Scientist: The site on the HTH-type transcriptional repressor AseR mixes charged side chains, exposed backbone and nonpolar patches. An antibody has to cover the greasy parts without burying polar groups that lack a partner.

The target sequence is: MQPVTFFKALSDPTRLKLIIEISAHDCICVCDLIEKLEQPQPTISRHLSHLRKAGLVTSERKGTWMWYAIAPDLPQWCAETISHIELKDV

The starting Fv is: VH: QVQLQESGPGLVKPSETLSLTCTVSGFPSILAPLHWVRQAPGKGLEWLGVIYPFLKTDYNTPFTSRLTISVDTSKNQFSLKLSSVTAADTAVYYCARAIPPALEHWGQGTLVTVSS VL: EIVLTQSPDFQSVTPKEKVTITCRASQSVKEMLHWYQQKPDQSPKLLIKHADELMSGIPSRFSGSGSGTDFTLTINSLEAEDAATYYCQQSLKLPYTFGQGTKLEIK

A model of the two together, with the target as the first chain:
Amino acid sequence: MQPVTFFKALSDPTRLKLIIEISAHDCICVCDLIEKLEQPQPTISRHLSHLRKAGLVTSERKGTWMWYAIAPDLPQWCAETISHIELKDV
Amino acid sequence: QVQLQESGPGLVKPSETLSLTCTVSGFPSILAPLHWVRQAPGKGLEWLGVIYPFLKTDYNTPFTSRLTISVDTSKNQFSLKLSSVTAADTAVYYCARAIPPALEHWGQGTLVTVSS
Amino acid sequence: EIVLTQSPDFQSVTPKEKVTITCRASQSVKEMLHWYQQKPDQSPKLLIKHADELMSGIPSRFSGSGSGTDFTLTINSLEAEDAATYYCQQSLKLPYTFGQGTKLEIK
């Protein structure tokens, strides 16, 4: 992962909140992300697509919902960088 | 191949701290959640806690004051520390890795006996 | 906390018969329910994830079904090697919880 790609993907308050929330689960459905962030589904889905295309998250459909998890090949420096960010500061 | 192996002392005295290490090989350890599960002799499985890729931890409610899960990324090793143990903490302790939310890879388990 | 209740607790079964084990959740876990097999003195082994996805290398006689609160593990033609304890486990909400286990023995 190029650092520019990583930081560009997280240069949005919603995407930053999403990555922090997803990082606290094995996986989480889009339904719970909508509830937690209190934003419309089309907005959440657009930001999740951005994170997925940048390589920060993976997705899988199961039942009626899409489920998201941190990408298993995410570099350690990316994971450590995110770990220093608190939701209260976003 | 992903492999997990628990290690640590098999005997711990009451009131002391139980300390275990889980060594992960075959896949980067920090990038998937690692869980600790225990099983008292003849009993069922009890989930203890998890450490996530971004080093956030969550513990089962009875253990929140006694349990610490940590990682040493330079050694690809995870640690479990359970303080103030009693005979009720005698169990086989497993580390397990989720891919994605199911516990797909398990260590062989290590028996820890809490006894004088 | 989401309580998982398995039924039966114990069953003695004749080889080649069909076995059904149920798992009922105290609240919906959607499809986030998984099944494990544990043989004596061994680690649990994941059989089925996401209610119905059979893991690679697991015999096709095993299957899972259900969603929400009611789930079933089926062994279509029991073999001697299937004598083990079976656990359901939910991963929708922390703390993760296991069912109490179902022990299968061969008659």
């Amino acid at each position: 992962m190029q650092p520019v790609t990583f930081f560009k993907a997280l240069s949005d308050p919603t995407r930053l909140k999403l990555i922090i929330e997803i990082s606290a689960h094995d996986c989480i459905c889009v339904c719970d992300l909508i509830e937690k962030l209190e934003q419309p589904q089309p907005t959440i889905s657009r930001h999740l697509s951005h994170l997925r295309k940048a390589g920060l998250v993976t997705s899988e459909r199961k039942g009626t919902w899409m489920w998201y998890a941190i990408a298993p090949d995410l570099p350690q420096w990316c994971a450590e960088t995110i770990s220093h960010i608190e939701l209260k500061d976003v | 191949q992903v492999q997990l192996q628990e290690s640590g002392p098999g005997l711990v005295k009451p009131s002391e701290t139980l300390s275990l290490t889980c060594t992960v090989s075959g896949f980067p350890s920090i990038l998937a959640p690692l869980h600790w599960v225990r099983q008292a002799p003849g009993k069922g499985l009890e989930w203890l806690g998890v450490i996530y890729p971004f080093l956030k931890t969550d513990y089962n409610t009875p253990f929140t004051s006694r349990l610490t899960i940590s990682v040493d990324t330079s050694k690809n090793q995870f640690s479990l520390k359970l303080s103030s143990v009693t005979a009720a903490d005698t169990a086989v302790y497993y580390c397990a890795r989720a891919i994605p939310p199911a516990l797909e890879h398990w260590g062989q388990g290590t028996l820890v006996t809490v006894s004088s | 906390e989401i309580v998982l209740t398995q039924s039966p607790d114990f069953q003695s079964v004749t080889p080649k018969e069909k076995v059904t084990i149920t798992c009922r959740a105290s609240q919906s876990v959607k499809e986030m329910l998984h099944w494990y097999q544990q043989k004596p003195d061994q680690s649990p082994k994941l059989l089925i994830k996401h209610a119905d996805e059979l893991m690679s290398g697991i015999p096709s006689r095993f299957s899972g079904s259900g969603s929400g609160t009611d789930f079933t593990l089926t062994i279509n033609s029991l073999e001697a090697e299937d004598a083990a304890t079976y656990y359901c486990q939910q991963s929708l909400k922390l703390p993760y919880t296991f069912g109490q286990g179902t022990k299968l023995e061969i008659k």

Colleague: Every structure and outcome here is computed, and none has been tested experimentally. Binder residues carry VH or VL, numbered sequentially along each chain. Each mutant is compared with the parent sequence, meaning the best design so far.

Scientist: I only have budget for improvements. Does VH F27V with VH F54R qualify?

Colleague: It doesn't; predicted binding falls sharply. In the parent sequence, VH F27 has no steady contact, while VH F54 lies against target S23, I70, L74, A79 and I82. The mutant cannot be placed reliably. Arginine's charge probably suits that largely nonpolar patch poorly, though either substitution could contribute.

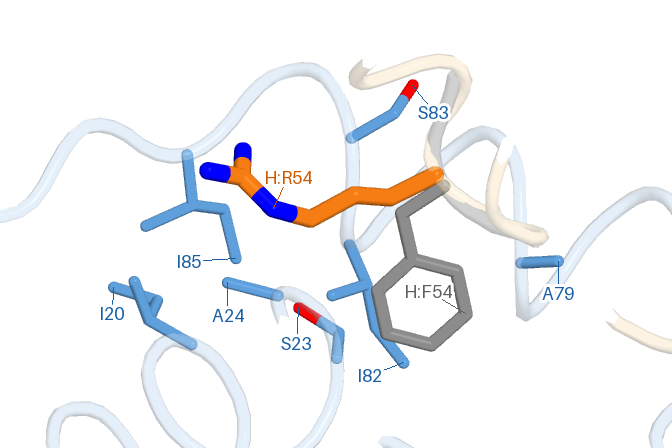
VH F54R is shown near target S23, A79 and I82, with the old side chain gray, the new one orange and target residues blue. Each close-up shows one of several predicted models, with close polar atoms joined by dashes; the description keeps to bonds found in a majority of the models.

Scientist: Choose one label for VL M32W with VL H50Q: beneficial, detrimental or neutral.

Colleague: Detrimental, by prediction. VL M32 touches target C27 and W67, and VL H50 rests on target K62 with a backbone hydrogen bond. No dependable pose emerges for the mutant, so crowding by tryptophan is only a guess.

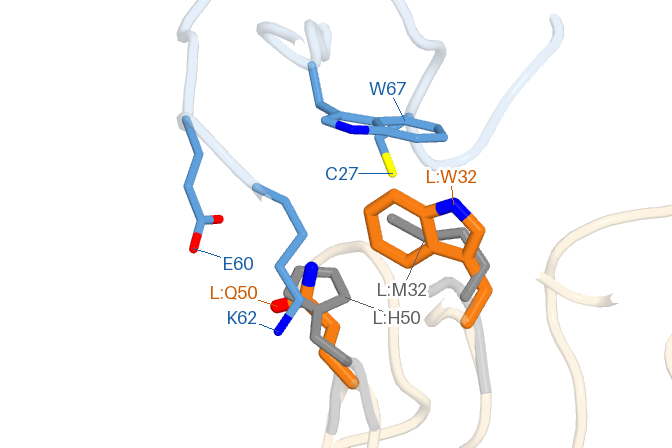
VL M32W and VL H50Q appear with target C27, K62 and W67.

Scientist: What does VH L31E do to affinity?

Colleague: It reduces predicted affinity. Leucine makes a nonpolar contact with target L74. Glutamate's placement is uncertain, but shedding water from a carboxylate there would plausibly be costly.

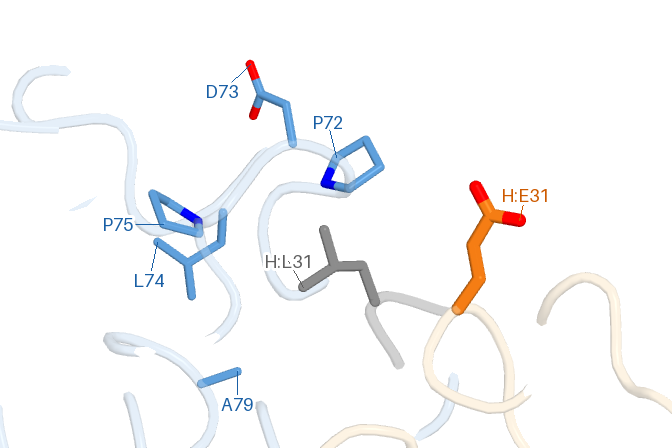
VH L31E is shown near target D73, L74 and A79.

Scientist: Would one anticipate weaker binding from VH Y52N with VL K30L?

Colleague: Yes, much weaker binding is predicted. VH Y52 covers target A24, H25 and D26 and hydrogen-bonds to the A24 backbone. VL K30 pairs with target D32 and leans on W67. The mutant has no trustworthy pose; losing the ring, the salt bridge or both could be responsible.

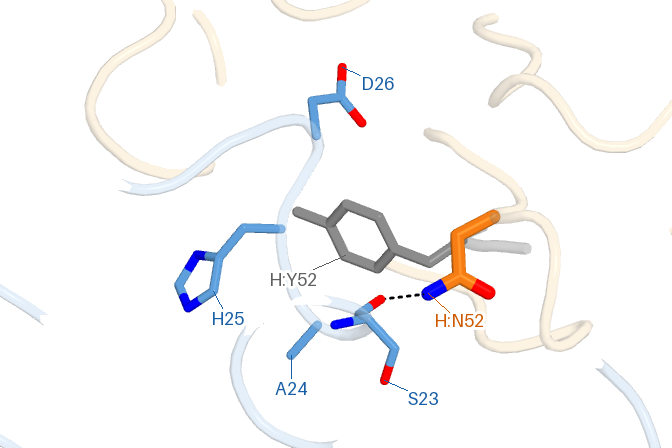
VH Y52N appears beside target A24, H25 and D26.

Scientist: Which way does affinity move with VH L31F and VL E53D?

Colleague: It is predicted to stay about put, so neither is kept. VH position 31 stays hydrophobic, trading target L74 for Q76 and A79. Either acid at VL position 53 forms a salt bridge with target K62 while sitting near the like charge of E60.

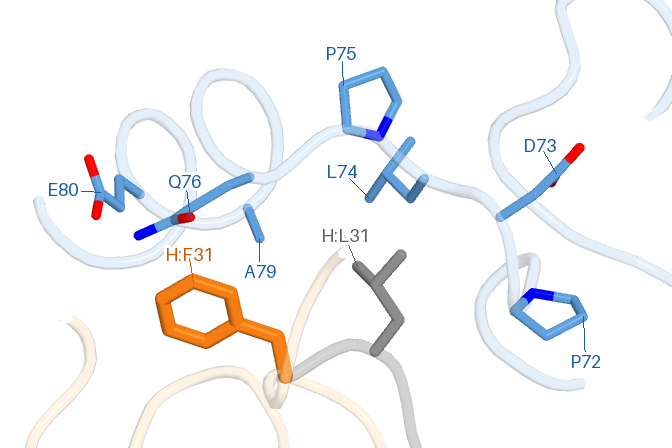
VH L31F is shown with target L74, Q76 and A79.

Scientist: Tell me whether VH F54S with VL K30L binds better or worse.

Colleague: Far better in the prediction, and this becomes the parent sequence. VH S54 gives up phenylalanine's nonpolar patch, sits against target S23 and A24, and hydrogen-bonds to the S23 backbone through both its hydroxyl and its own backbone. VL L30 keeps target W67 but loses the D32 salt bridge. VH S29, L31 and L55 gain contacts with target Q76, E80 and S83, respectively. The smaller serine may let VH settle closer, although neither substitution is tested alone.

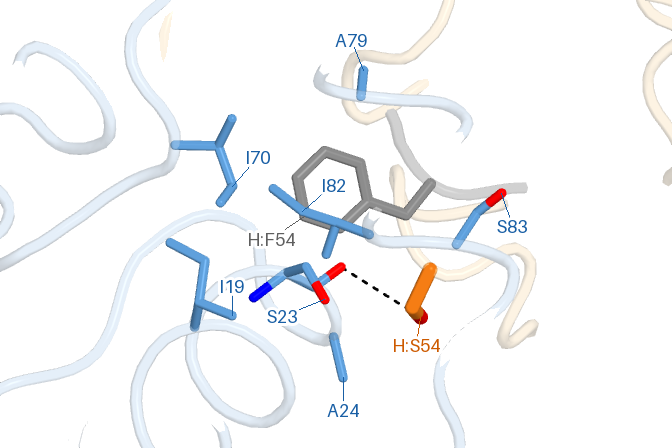
VH F54S appears with target S23, A24, I70 and A79.

Scientist: Does VH P53V qualify for my budget?

Colleague: It does; modelled binding rises greatly, and valine is carried forward. It retains proline's contact with target S23, reaches I70 and adds a backbone-to-backbone hydrogen bond with S23. Replacing proline frees an amide NH and relaxes the loop's geometry, which may permit that bond.

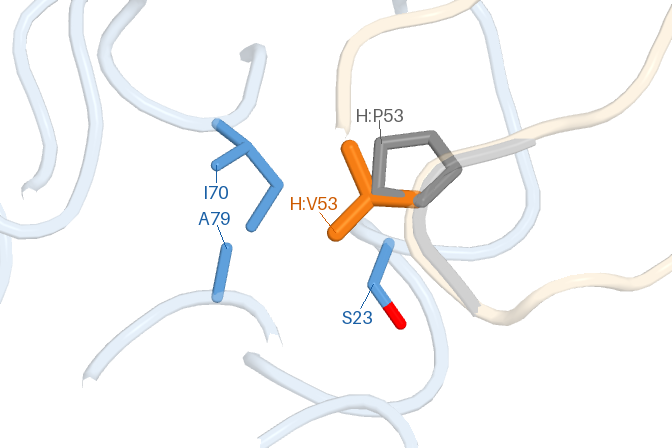
VH P53V is shown beside target S23, I70 and A79.

Scientist: Is VH L55N with VL E53D beneficial, detrimental or neutral?

Colleague: Neutral, as computed, so the parent sequence stands. Asparagine only grazes target S83, where leucine rests, and the VL acid keeps the same charged neighbours. That S83 contact seems to matter little.

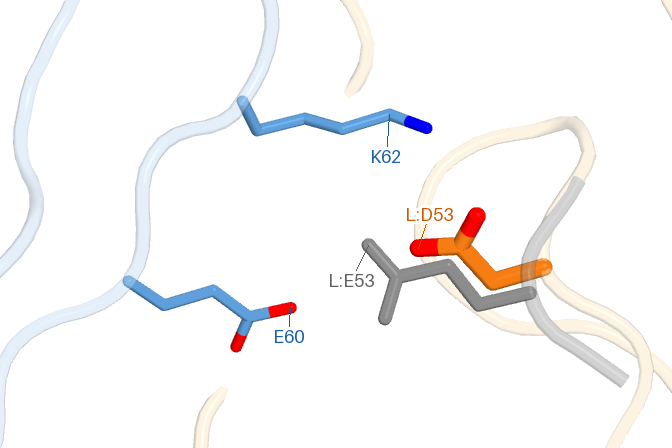
VL E53D appears with target E60 and K62.

Scientist: What happens to affinity with VH V53D?

Colleague: It drops steeply in the prediction. Aspartate still touches target I70, but the backbone bond to S23 disappears. So do the VH L55 contact with target S83 and a hydrogen bond from framework VH T73 to target E80. A charge against isoleucine probably unsettles the surrounding fit.

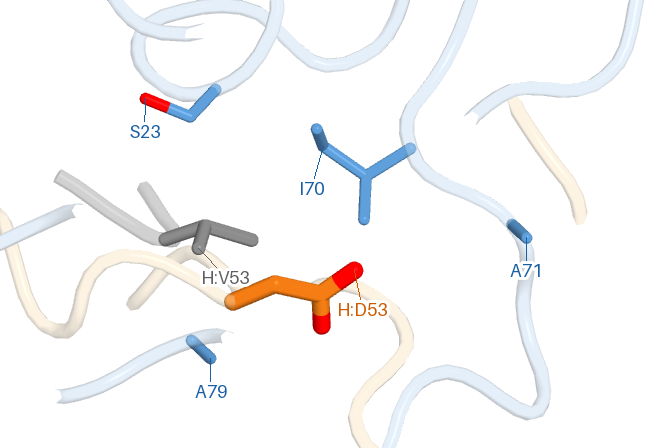
VH V53D is shown near target S23, I70 and A79.

Scientist: Would one expect VH V53F to bind less well than the parent sequence?

Colleague: Yes, weaker binding is expected. Phenylalanine preserves valine's contacts and adds target A79, yet VH L55 and T73 again lose their partners. The ring may be bulky enough to hold its neighbours away.

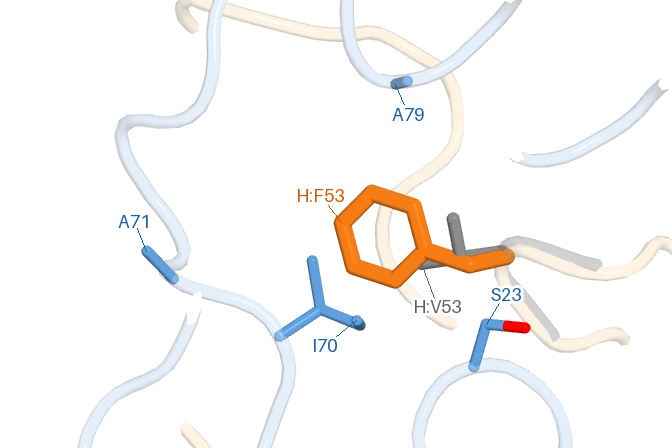
VH V53F appears beside target S23, I70 and A79.

Scientist: In which direction do VH S29F and VH P100E take affinity?

Colleague: Far downward, by prediction. VH position 29 touches target Q76 either way. VH E100 exchanges proline's contacts with target D26 and A69 for a hydrogen bond to T58, bringing its charge near E60. Repulsion may outweigh the contacts gained by VH T73 and P101, though the phenylalanine could also hurt.

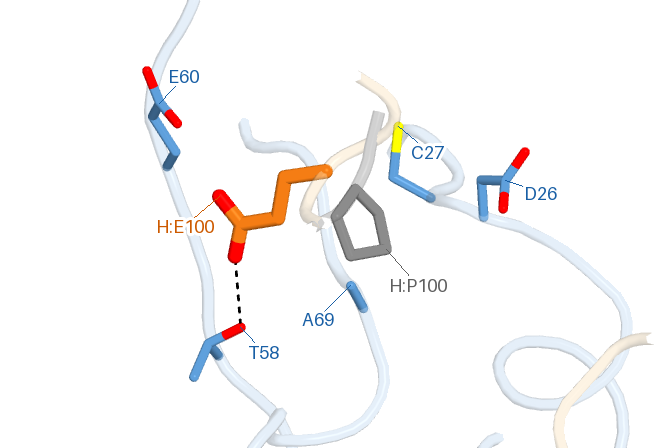
VH P100E is shown with target D26, T58, E60 and A69.

Scientist: Is binding better or worse with VH Y52G and VH P100F?

Colleague: Much worse, as modelled. Glycine abandons tyrosine's contacts with target A24, H25 and D26 and scarcely reaches S23. VH S54 also loses target A24, and VL Y96 stops packing against target D26. VH F100 spreads over target C27, T58, S59, E60, W67 and A69, and VH P101 gains target D26. I suspect the missing tyrosine, but the new ring could also shift the interface.

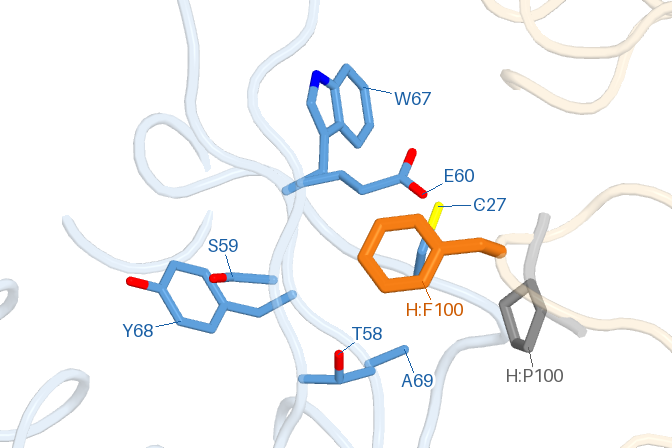
VH P100F appears with target C27, T58, E60, W67 and A69.

Scientist: Does VH P101V earn a place in the budget?

Colleague: It doesn't; predicted binding is flat. Valine keeps target C27 and adds D26, but VH P100 loses target D26 and A69. VL E31 swaps its contact with target K62 for a hydrogen bond to the G63 backbone. The gains and losses appear to cancel.

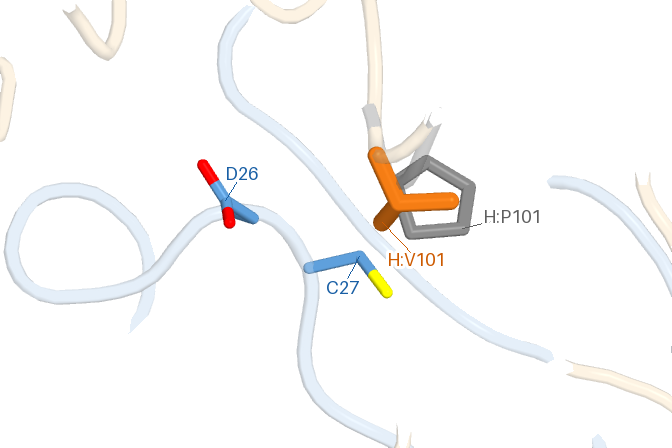
VH P101V is shown beside target D26 and C27.

Scientist: Which label fits VH I30W?

Colleague: Strongly detrimental, in the prediction. Tryptophan lies against target Q76 without the backbone hydrogen bond that isoleucine makes to it, and VH S54 loses target A24. The large ring probably displaces the loop.

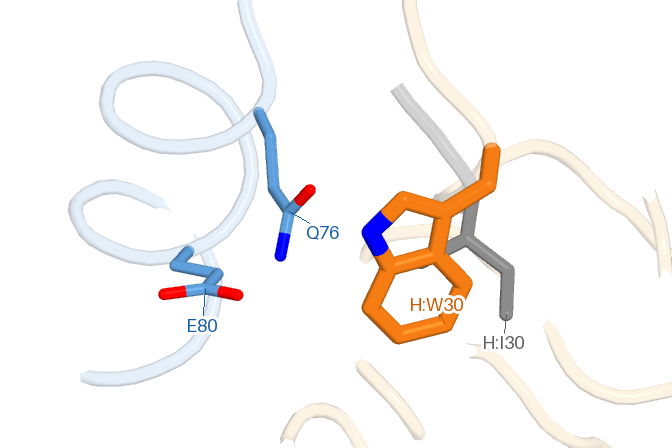
VH I30W appears near target Q76 and E80.

Scientist: What do VH P101A and VL E53D together do to affinity?

Colleague: They raise predicted affinity, and both enter the parent sequence. Alanine trades proline's contact with target C27 for a backbone hydrogen bond to D26, which VH P100 stops touching. VL D53 keeps the salt bridge to target K62, still near E60. A freed backbone NH meeting a carboxylate is a plausible explanation, but alanine is not tested alone.

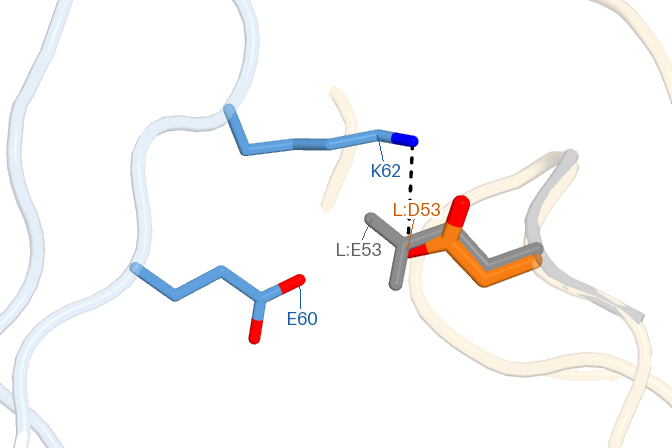
VL E53D is shown beside target E60 and K62.

Scientist: Would one anticipate weaker binding with VH S29Q?

Colleague: Yes, that is the prediction. Serine sits against target Q76, whereas the longer glutamine hardly touches it. A compact side chain seems to fit better here.

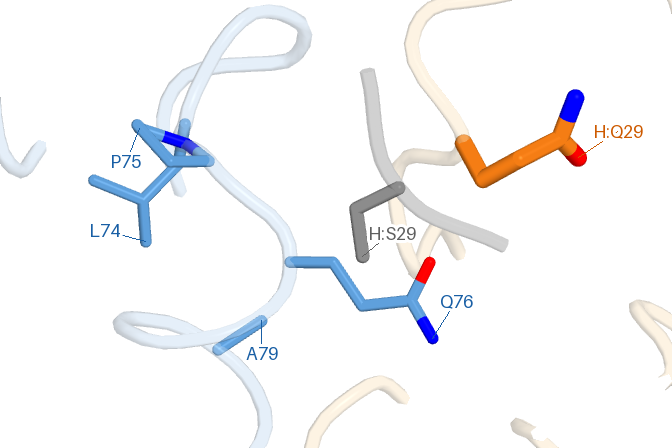
VH S29Q appears with target P75, Q76 and A79.

Scientist: Which way does affinity go with VH L31N?

Colleague: Downward, as computed. Leucine now rests on target A79 and E80; asparagine instead hydrogen-bonds to the backbone of target L74. VH V53 gains target A79, but VH P28 and S29 lose their packing on target D73 and Q76. The new bond apparently fails to repay the lost packing.

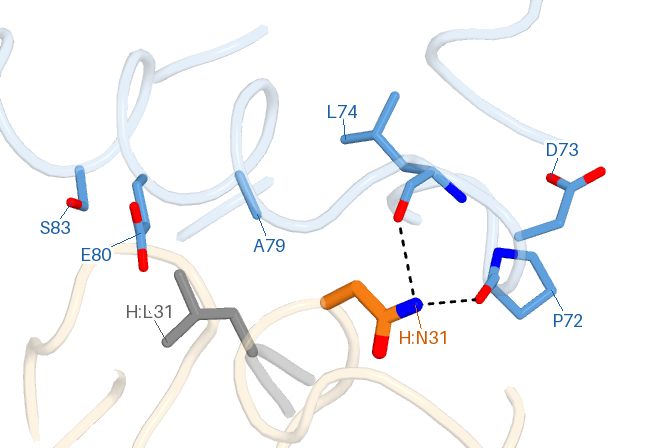
VH L31N is shown near target L74, A79 and E80.

Scientist: Tell me whether VH P100Q with VH A101N leaves binding better or worse.

Colleague: Neither; predicted binding is about equal, and the parent sequence stays. Proline touches target C27 and A69, while glutamine touches E60 and A69 and hydrogen-bonds to the side chain and backbone of T58. Asparagine contacts target D26 and C27 but lacks alanine's backbone bond, so the substitutions may offset each other.

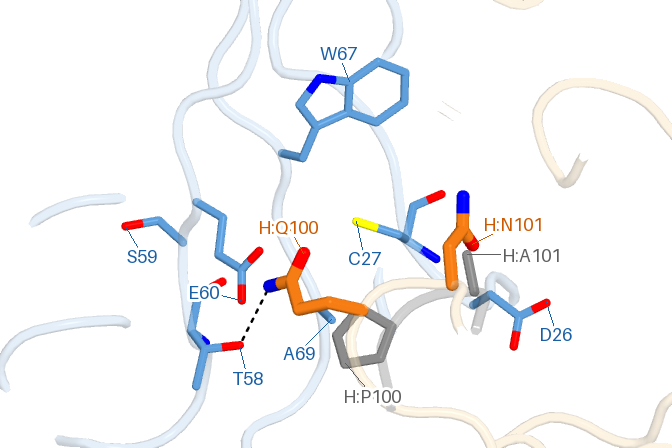
VH P100Q and VH A101N appear with target D26, C27, T58 and E60.

Scientist: Which design ranks highest overall?

Colleague: The one carrying VH P53V, F54S and P101A with VL K30L and E53D. It is predicted to bind far better than the start, with a confidently modelled interface.

Its sequence is: VH: QVQLQESGPGLVKPSETLSLTCTVSGFPSILAPLHWVRQAPGKGLEWLGVIYVSLKTDYNTPFTSRLTISVDTSKNQFSLKLSSVTAADTAVYYCARAIPAALEHWGQGTLVTVSS VL: EIVLTQSPDFQSVTPKEKVTITCRASQSVLEMLHWYQQKPDQSPKLLIKHADDLMSGIPSRFSGSGSGTDFTLTINSLEAEDAATYYCQQSLKLPYTFGQGTKLEIK

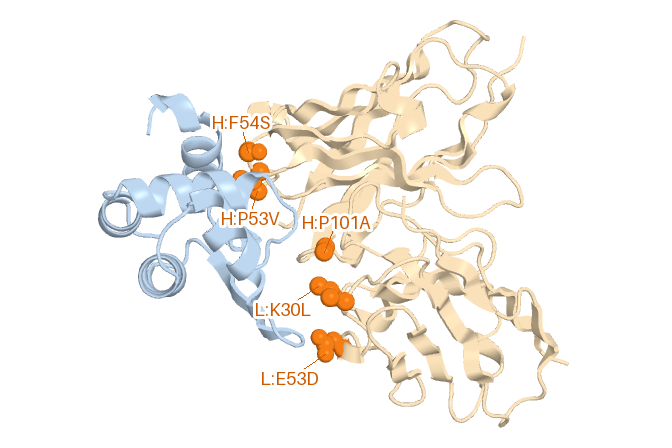
The final complex shows the target in pale blue and the binder in pale orange, with side chains that differ from the start as orange spheres.

Scientist: What does this target want from a binder?

Colleague: The predictions favor compact residues that bring the VH backbone within hydrogen-bonding reach: VH V53 and S54 at target S23, VH A101 at target D26, and the stretch from VH P28 to I30 at target Q76. They prefer a modest hydrophobe at VH position 53, against target I70, and a nonpolar side chain at VH position 31, near target A79.

The favored design also keeps VH Y52 over target A24 and H25, with VH H35 and VL Y96 hydrogen-bonding to target D26. VL L30 and M32 cover target W67, VL D52 and D53 pair with target K62, and VL K49 pairs with target E60, though none of these is tested individually.

The predictions argue against acids at VH positions 31 and 53, large rings at VH positions 30 and 53, and a longer side chain at VH position 29. Less certainly, because the substitutions come in pairs, they disfavor arginine at VH position 54, glutamate at VH position 100 and removing VH Y52. Extra contact is not enough when it costs a backbone hydrogen bond or a neighbour's packing.